# Side-chain changes in a minibinder against a DUF4194 protein

A tyrosine stood partway along one helix of the target, its broad ring and hydroxyl set among alanine, leucine and valine neighbors. The target was a DUF4194 domain-containing protein from Nitrosomonadales, and the binder was a 65-residue miniprotein with two helices joined by a loop. All structures and binding outcomes described here were computational predictions, and none was measured by experiment.

Target sequence: MDLPEKLDYIFQLLSRGKHISIDEGEAWQLLNKSTAEYQEVFRALGFELVSDSRGYFYFHGSNRGLSDGTEKLALFVYVLVDWLADNGDNIIESLLTKEFEASALPHLTNDRYKGYMSQVSISDQKELNSVIKSMNNLGFAKIIEPEPIKFRFLSPVWRMLETCLNNNLDTNAQSVSEGGNDAISGS

Starting binder sequence: QSEEEREREREEFLKARTSLMIIFLIFLSGGDIDEKEYKYFQKKLKRMFKKIYKDYLKELEEKKQ

Predicted structure:
Amino acid sequence: MDLPEKLDYIFQLLSRGKHISIDEGEAWQLLNKSTAEYQEVFRALGFELVSDSRGYFYFHGSNRGLSDGTEKLALFVYVLVDWLADNGDNIIESLLTKEFEASALPHLTNDRYKGYMSQVSISDQKELNSVIKSMNNLGFAKIIEPEPIKFRFLSPVWRMLETCLNNNLDTNAQSVSEGGNDAISGS
Amino acid sequence: QSEEEREREREEFLKARTSLMIIFLIFLSGGDIDEKEYKYFQKKLKRMFKKIYKDYLKELEEKKQ
């Protein structure tokens, strides 16, 4: 029986929750070329390899368990997106093209953003940097410079955000027309 | 601004933020959140964004001087 190339290495990345995009180079190329073979082997081990139509691979449910780290990542991205929008920037284009310096991020600069960060126990630069390092480990960002941290987002994040923004606009329009506000307007 | 218009703005703010965060949480969990986890996050995020909306309104009032 011929096993797919670099099976152990690829399994280690995926089992730790990493999303493998084209930026992972050889790992992505191997998965892309032989997707069915990897899926069969991983399925035999009880893992479902998802080939996302947006161009990346991950194990289904790999980060399940609702860790505080997941909430930190989500709110981190939310603040960044809110800030880019307030500056009049195109959000997706910025995430696709910009390199961000961790020390220049807005997350700790004003009371509103500090309030968001405090909800997930982020109060200083060290804790903020830890979120960026987590994104690097998960394949959501790539650290370009380690000190001071400079990073860029990878396609899983900006393609997912693109989908969410497009679908959220359609969902909001439908929800408004239905008059539904049950979960949100608990006001 | 009418009271009805302000309520609409509040509702849209809460819906947009909660929906976006839930979608991110589903994505970050590897696409696998069961119904109990979904309802837990929905309730938690709604409470968090209500507080954030209050702080947002306070910030707008302070900018008016």
């Amino acid at each position: 029986m011929d096993l797919p190339e670099k099976l152990d290495y690829i399994f280690q990345l995926l089992s730790r929750g990493k999303h493998i995009s084209i930026d992972e180079g050889e790992a992505w190329q191997l998965l892309n070329k032989s997707t069915a073979e990897y899926q069969e082997v991983f399925r035999a081990l009880g893992f479902e390899l998802v080939s996302d139509s947006r161009g990346y691979f991950y194990f289904h449910g790999s980060n399940r368990g609702l860790s505080d780290g997941t909430e930190k990542l989500a709110l981190f991205v939310y603040v960044l997106v809110d800030w880019l929008a307030d500056n009049g920037d195109n959000i997706i284009e910025s995430l696709l093209t910009k390199e961000f310096e961790a020390s220049a991020l807005p997350h700790l600069t004003n009371d509103r953003y500090k309030g968001y960060m405090s909800q997930v126990s982020i109060s200083d630069q060290k804790e903020l940097n830890s979120v960026i390092k987590s994104m690097n480990n998960l394949g959501f960002a790539k650290i370009i410079e380690p000190e001071p941290i400079k990073f860029r987002f990878l396609s899983p994040v900006w393609r997912m955000l693109e989908t969410c923004l497009n679908n959220n606009l359609d969902t909001n329009a439908q929800s408004v027309s239905e008059g539904g506000n049950d979960a949100i307007s608990g006001s | 601004q009418s009271e009805e218009e302000r309520e609409r703005e509040r509702e849209e703010f809460l819906k947009a933020r909660t929906s976006l965060m839930i979608i991110f949480l589903i994505f970050l969990s590897g696409g696998d959140i069961d119904e109990k986890e979904y309802k837990y996050f929905q309730k938690k995020l709604k409470r968090m964004f209500k507080k954030i909306y209050k702080d947002y309104l306070k910030e707008l009032e302070e900018k008016k001087q």

Each mutant was made from the best design so far, called the baseline, and compared with it. Every change was made in the binder. The starting design, which could not be placed reliably on the target, served as the first baseline.

1. L28D put a negative charge near the end of the binder's first helix, and G31N replaced a loop glycine. Neither original residue had known partners. The pair was predicted to impair binding and was discarded. The mutant also lacked a dependable placement, so no contact explained the result.

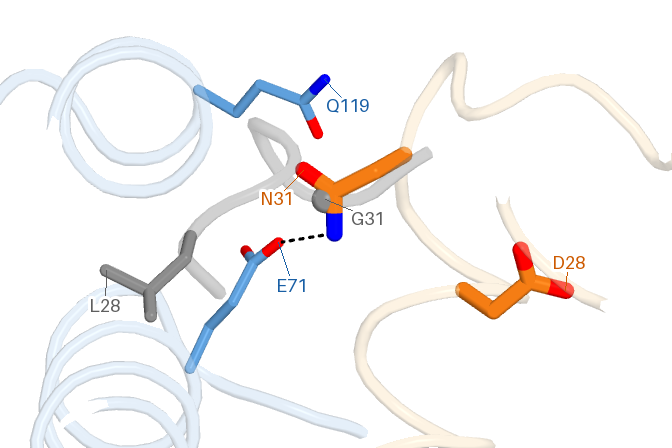
L28D and G31N near target E71 and Q119, with the old binder laid onto the new pose; in the close-ups, old side chains are gray, new ones orange and target residues blue. These views use one predicted model apiece and draw its polar contacts as dashes; the text counts only contacts that most of the models share.

2. M21Q exchanged a methionine in the first helix, its contacts still undefined, for a polar residue of similar length. This change was computed to be unfavorable and was dropped. The binder's position remained uncertain, leaving lost hydrophobic surface as only a possible cause.

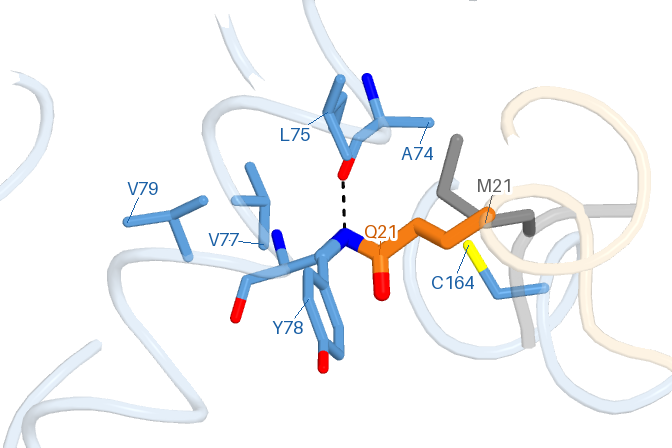
M21Q with target A74, L75, V77, Y78 and C164.

3. K46M and E59Q each removed a charge from the second helix, where no partners could yet be assigned. Together they were predicted to impair binding, and the starting design remained the baseline. No reliable complex emerged to suggest why.

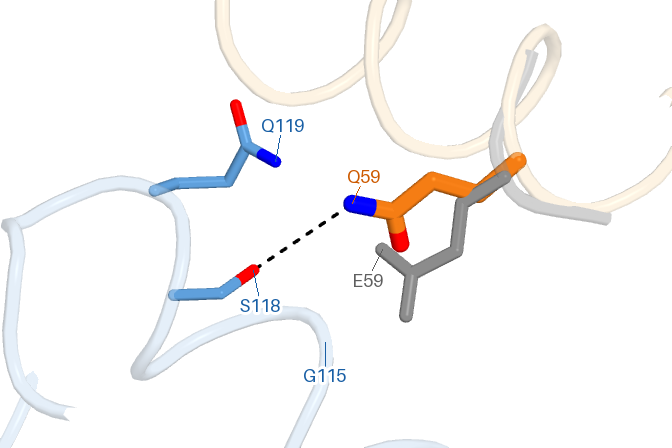
E59Q near target G115, S118 and Q119, with the old binder laid onto the new pose.

4. L25Y and F27W enlarged two hydrophobic residues of the first helix, neither with established contacts. The computed effect was unfavorable, and both were set aside. With the binder still unplaced, their individual effects could not be traced.

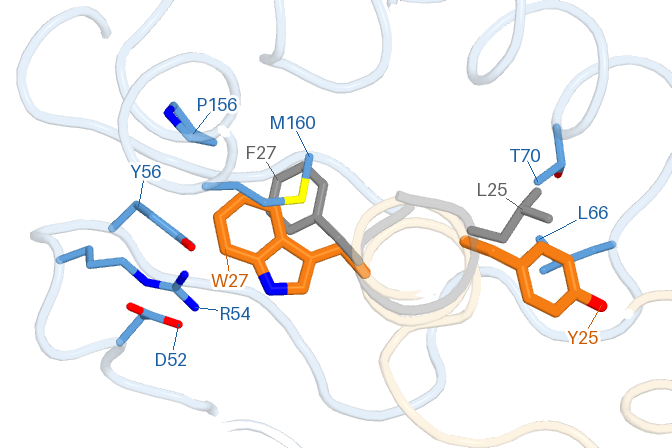
F27W and L25Y with target Y56, L66, T70, P156 and M160.

5. A16K added a long, positive side chain to the first helix, while I33L moved a branch point in a loop residue. The old residues had no assignable partners. This mutant was predicted to improve binding greatly and became the baseline. The binder now had a credible position on the target, although K16 only grazed target T171 and L33 only brushed target R64. Such light contacts did not explain the gain. Lysine might have favored a more polar helix surface, or leucine a better loop shape, but neither was tested alone.

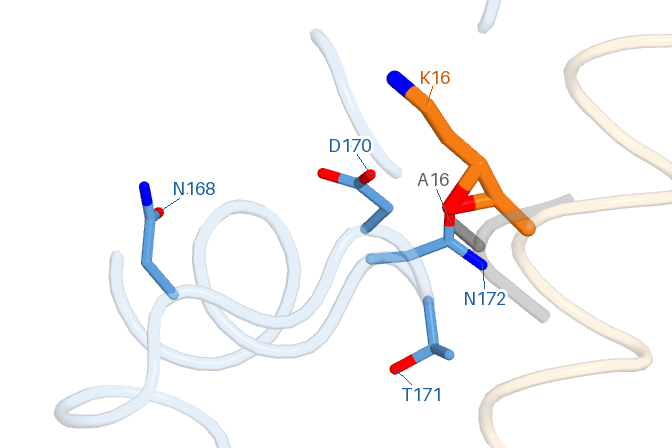
A16K with target N168, D170, T171 and N172.

6. F27H and L28V altered adjacent residues at the end of the first helix. F27 had rested against target Y56, F140, P156 and M160. L28 had touched target L73, A74 and F140, with a backbone hydrogen bond to N63. The pair was computed to be favorable, and both changes were carried forward. H27 kept contact with M160, while V28 retained the backbone bond and lay against T70, L73 and M160. Elsewhere, binder R17 gained a salt bridge to target D82. Smaller side chains may have let the helix seat more comfortably, though the credit could not be divided between them.

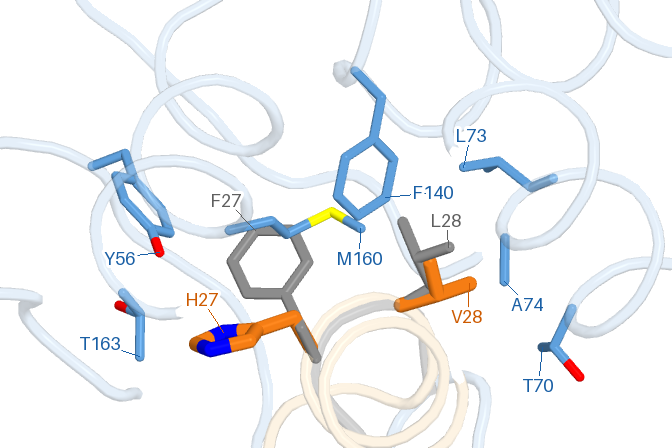
L28V and F27H with target Y56, T70, L73, A74, F140, M160 and T163.

7. K16N shortened a residue that by now just reached target N168. M21K put a charge in place of the methionine lying over target A74, L75 and Y78. Binding was predicted to be severely impaired, and the mutant was rejected. It no longer had a reliable placement. Burying lysine against this largely nonpolar patch was a plausible cause, consistent with the earlier M21Q result, but K16N could also have contributed.

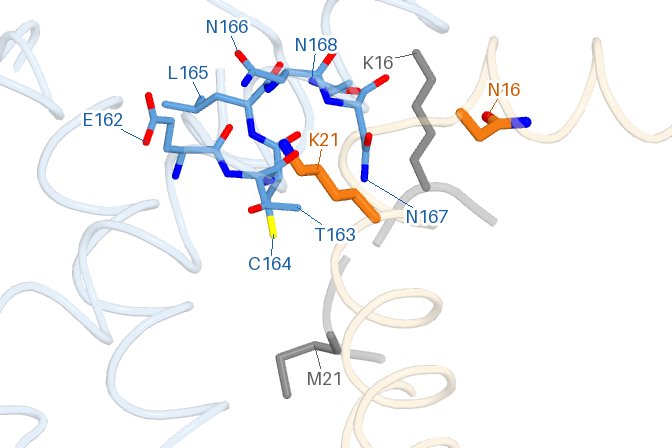
M21K and K16N, with the mutant laid onto the earlier design's pose and target residues E162 to N168 drawn.

8. M48N and I52E made one face of the second helix more polar. M48 had contacted target L75, Y116 and Q119, and I52 had met R112, G115 and Y116. The combination was computed to be highly unfavorable and was not kept. The binder lost its defined position. Both old residues had covered Y116, so this surface probably needed nonpolar bulk that asparagine and glutamate could not supply, even with the positive R112 nearby.

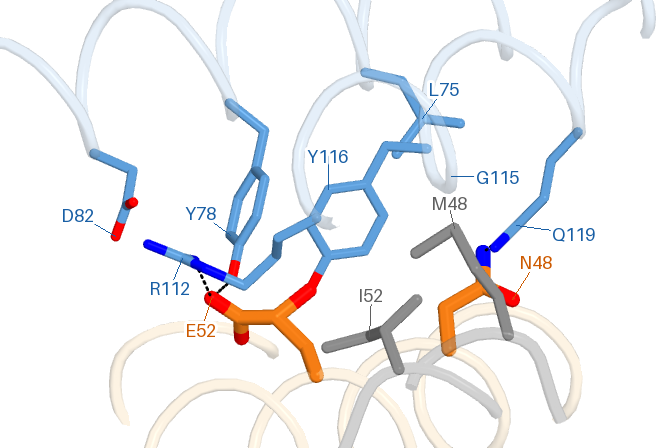
I52E and M48N with target L75, Y78, R112, G115, Y116 and Q119.

9. L25K replaced a first-helix leucine that touched target E71 and A74. E59M replaced a second-helix glutamate that formed a salt bridge with target R112, though it also lay near the like-charged D86. The prediction was for greatly impaired binding, so the baseline stood. No trustworthy complex remained. Lysine might have paired with E71, but it put a charge beside A74, while methionine could not keep the salt bridge. Either effect could have been responsible.

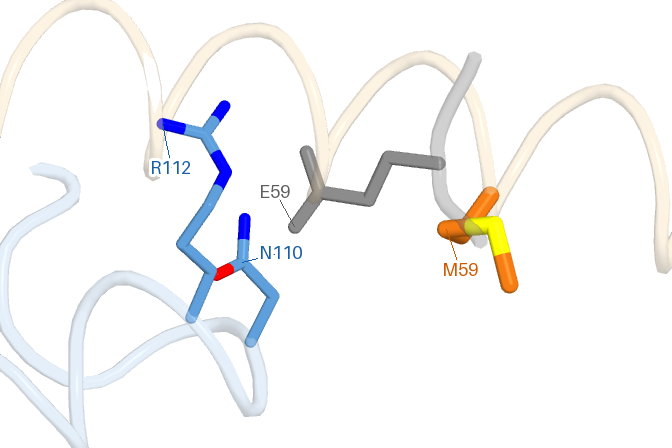
E59M with target N110 and R112, the mutant laid onto the earlier design's pose.

10. K16R and I23V were conservative changes in the first helix, where K16 had skimmed target N168 and I23 had lightly touched C164 and N167. Predicted binding was essentially unchanged, and neither was adopted. R16 lay against target T171, V23 met T163, and binder L20 gained contact with L169. These positions seemed to sit at the rim of the interface, where similar residues could trade partners at little cost.

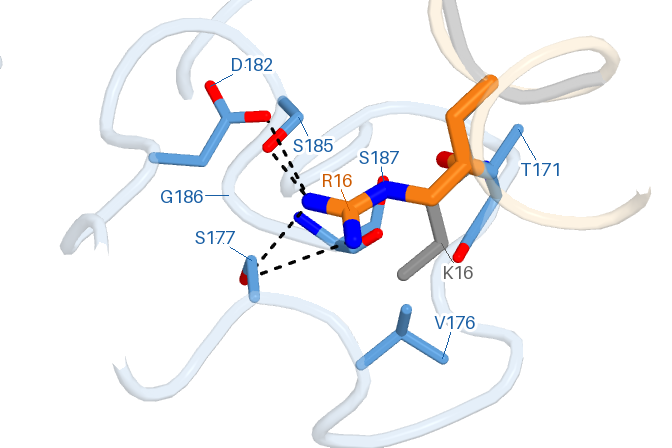
K16R with target T171, V176, S177 and D182.

11. I23L changed only the branching of the residue that brushed target C164 and N167. It was computed to be neutral, and isoleucine stayed. L23 rested on target T163, and binder G30 gained a backbone hydrogen bond to H60, without a net benefit. Position 23 appeared tolerant of different aliphatic shapes.

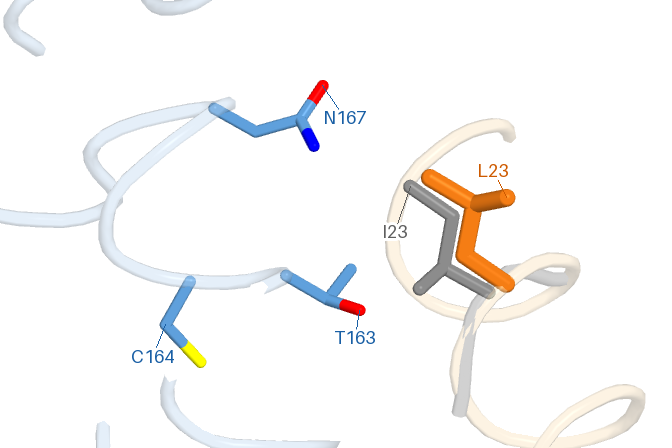
I23L with target T163, C164 and N167.

12. F24W enlarged a first-helix ring that sat among target A74, V77, Y78, M160, L161 and C164. This single change was predicted to impair binding sharply, and phenylalanine was retained. W24 kept most of those neighbors, apart from L161, and added a hydrogen bond to the backbone of M160. However, the salt bridges from binder R17 to target D82 and from binder E37 to target R64 disappeared, as did the contact of binder D32 with target H60. The larger ring probably fitted the pocket poorly and disturbed the rest of the interface, a cost that the new bond did not repay.

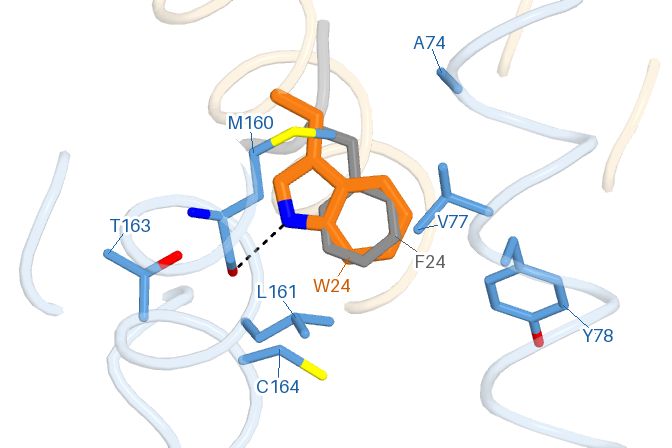
F24W with target A74, V77, Y78, M160, L161 and C164.

13. I52Y placed an aromatic ring in the second helix, where isoleucine had contacted target R112, G115 and Y116. The change was computed to be favorable, and this mutant became the baseline. Y52 lay across G115, Y116 and Q119, hydrogen bonding to Q119 and to the backbone of G115. Binder G30 and E59 also gained hydrogen bonds to target H60 and N110, respectively, while binder E37 no longer pressed against R64. Tyrosine probably suited the site because it preserved nonpolar coverage, which glutamate would have reduced, while reaching polar partners.

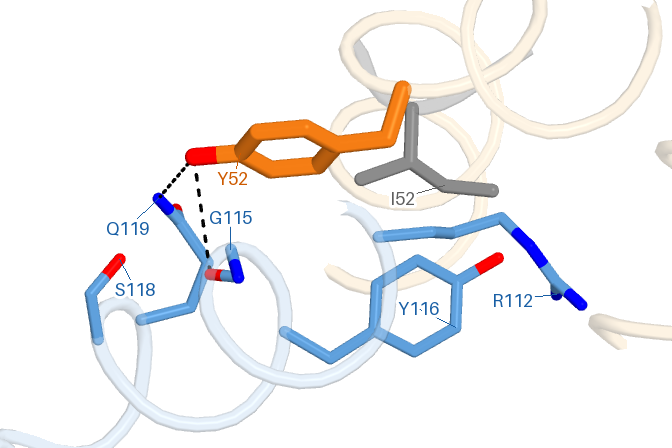
I52Y with target R112, G115, Y116, S118 and Q119.

14. S19E and S29Y replaced two serines in the first helix. S19 had no consistent partner, whereas S29 touched target R64 and made backbone-to-backbone hydrogen bonds with S62 and N63. The pair made little difference to predicted binding and was not carried forward. E19 likewise found no lasting partner. The binder shifted, with Y29 meeting target G61, G65 and L66 and hydrogen bonding to the backbone of G61. Binder L33 gained contact with L66, but binder D32 lost its salt bridge to R64. The gains and losses seemed to cancel.

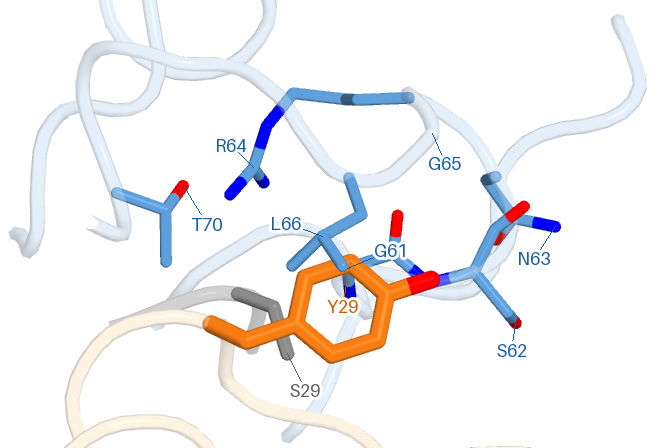
S29Y with the target loop from G61 to L66, and T70.

15. F41K and Y56F both lay in the second helix. F41 had covered target G65, L66 and E71, and Y56 had leaned on R112. Their joint effect was computed to be strongly unfavorable, and both were discarded. K41 formed a salt bridge with E71 but gave up the ring's packing, while F56 still touched R112. The binder shifted, and its Y52 lost the hydrogen bond to target Q119, although binder R17 also moved away from the like-charged R112. Losing the ring at 41 seemed the likelier cause, but a role for the Y56 hydroxyl could not be excluded.

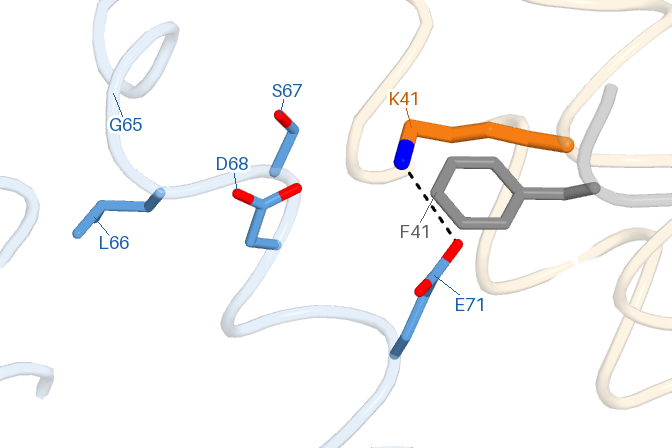
F41K with target G65, L66, S67, D68 and E71.

16. M21Y enlarged the first-helix residue over target A74, L75 and Y78. G30V added a branched side chain to a loop glycine whose backbone hydrogen bonded to target H60 and G61. A large impairment of binding was predicted, and the baseline was kept. The mutant could not be positioned with any certainty. A rigid ring may have crowded the space that methionine filled, or valine may have denied the loop a conformation open to glycine.

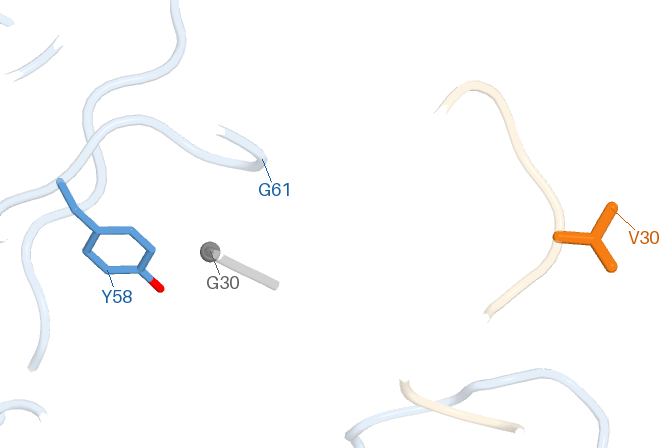
G30V with target Y58 and G61, the mutant laid onto the earlier design's pose.

The best design overall was mutant 13, carrying A16K, F27H, L28V, I33L and I52Y. It was predicted to bind far better than the starting design, and its interface was modelled with confidence.

Final binder sequence: QSEEEREREREEFLKKRTSLMIIFLIHVSGGDLDEKEYKYFQKKLKRMFKKYYKDYLKELEEKKQ

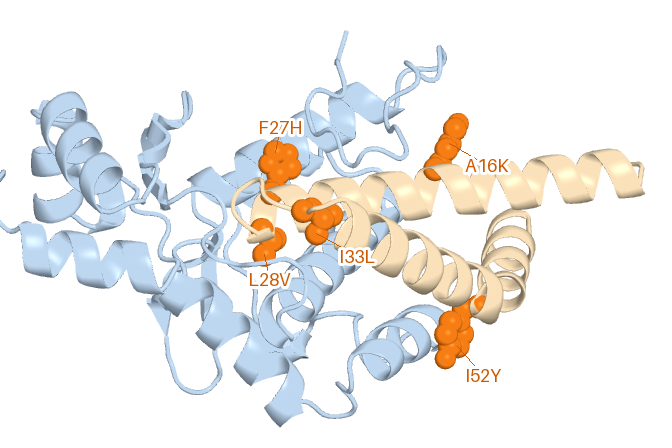
The final complex, with the target in pale blue, the binder in pale orange and the side chains that differ from the start as orange spheres.

The predictions favored a hydrophobic center around target A74, L75, Y78, M160 and C164, covered by binder L20, M21, F24, L25 and V28. Phenylalanine was preferred to tryptophan at 24, and every mutant that replaced the flexible methionine at 21 fared worse. The smaller pair H27 and V28 was favored, with H27 hydrogen bonding to target T163 in the final model. Beyond them, the backbones of binder S29 and G30 bonded to the target loop from H60 to N63, which argued for keeping the glycine. K16 and L33 were favored together, for reasons their contacts did not reveal.

On the second helix, the models favored an aromatic ring at 41 against target L66, nonpolar side chains at 48 and 49 against Y116, and tyrosine at 52 to reach G115 and Q119. Complementary charges surrounded this center: binder R17 paired with target D82, binder D32, D34 and E37 with R64, binder K44 with E71, binder E59 with R112, and binder K63 with D86. Most of these pairs were never tested directly. The predictions disfavored enlarging the buried residues of the first helix and trading hydrophobic packing for charged or small polar groups, even where a new hydrogen bond or salt bridge resulted.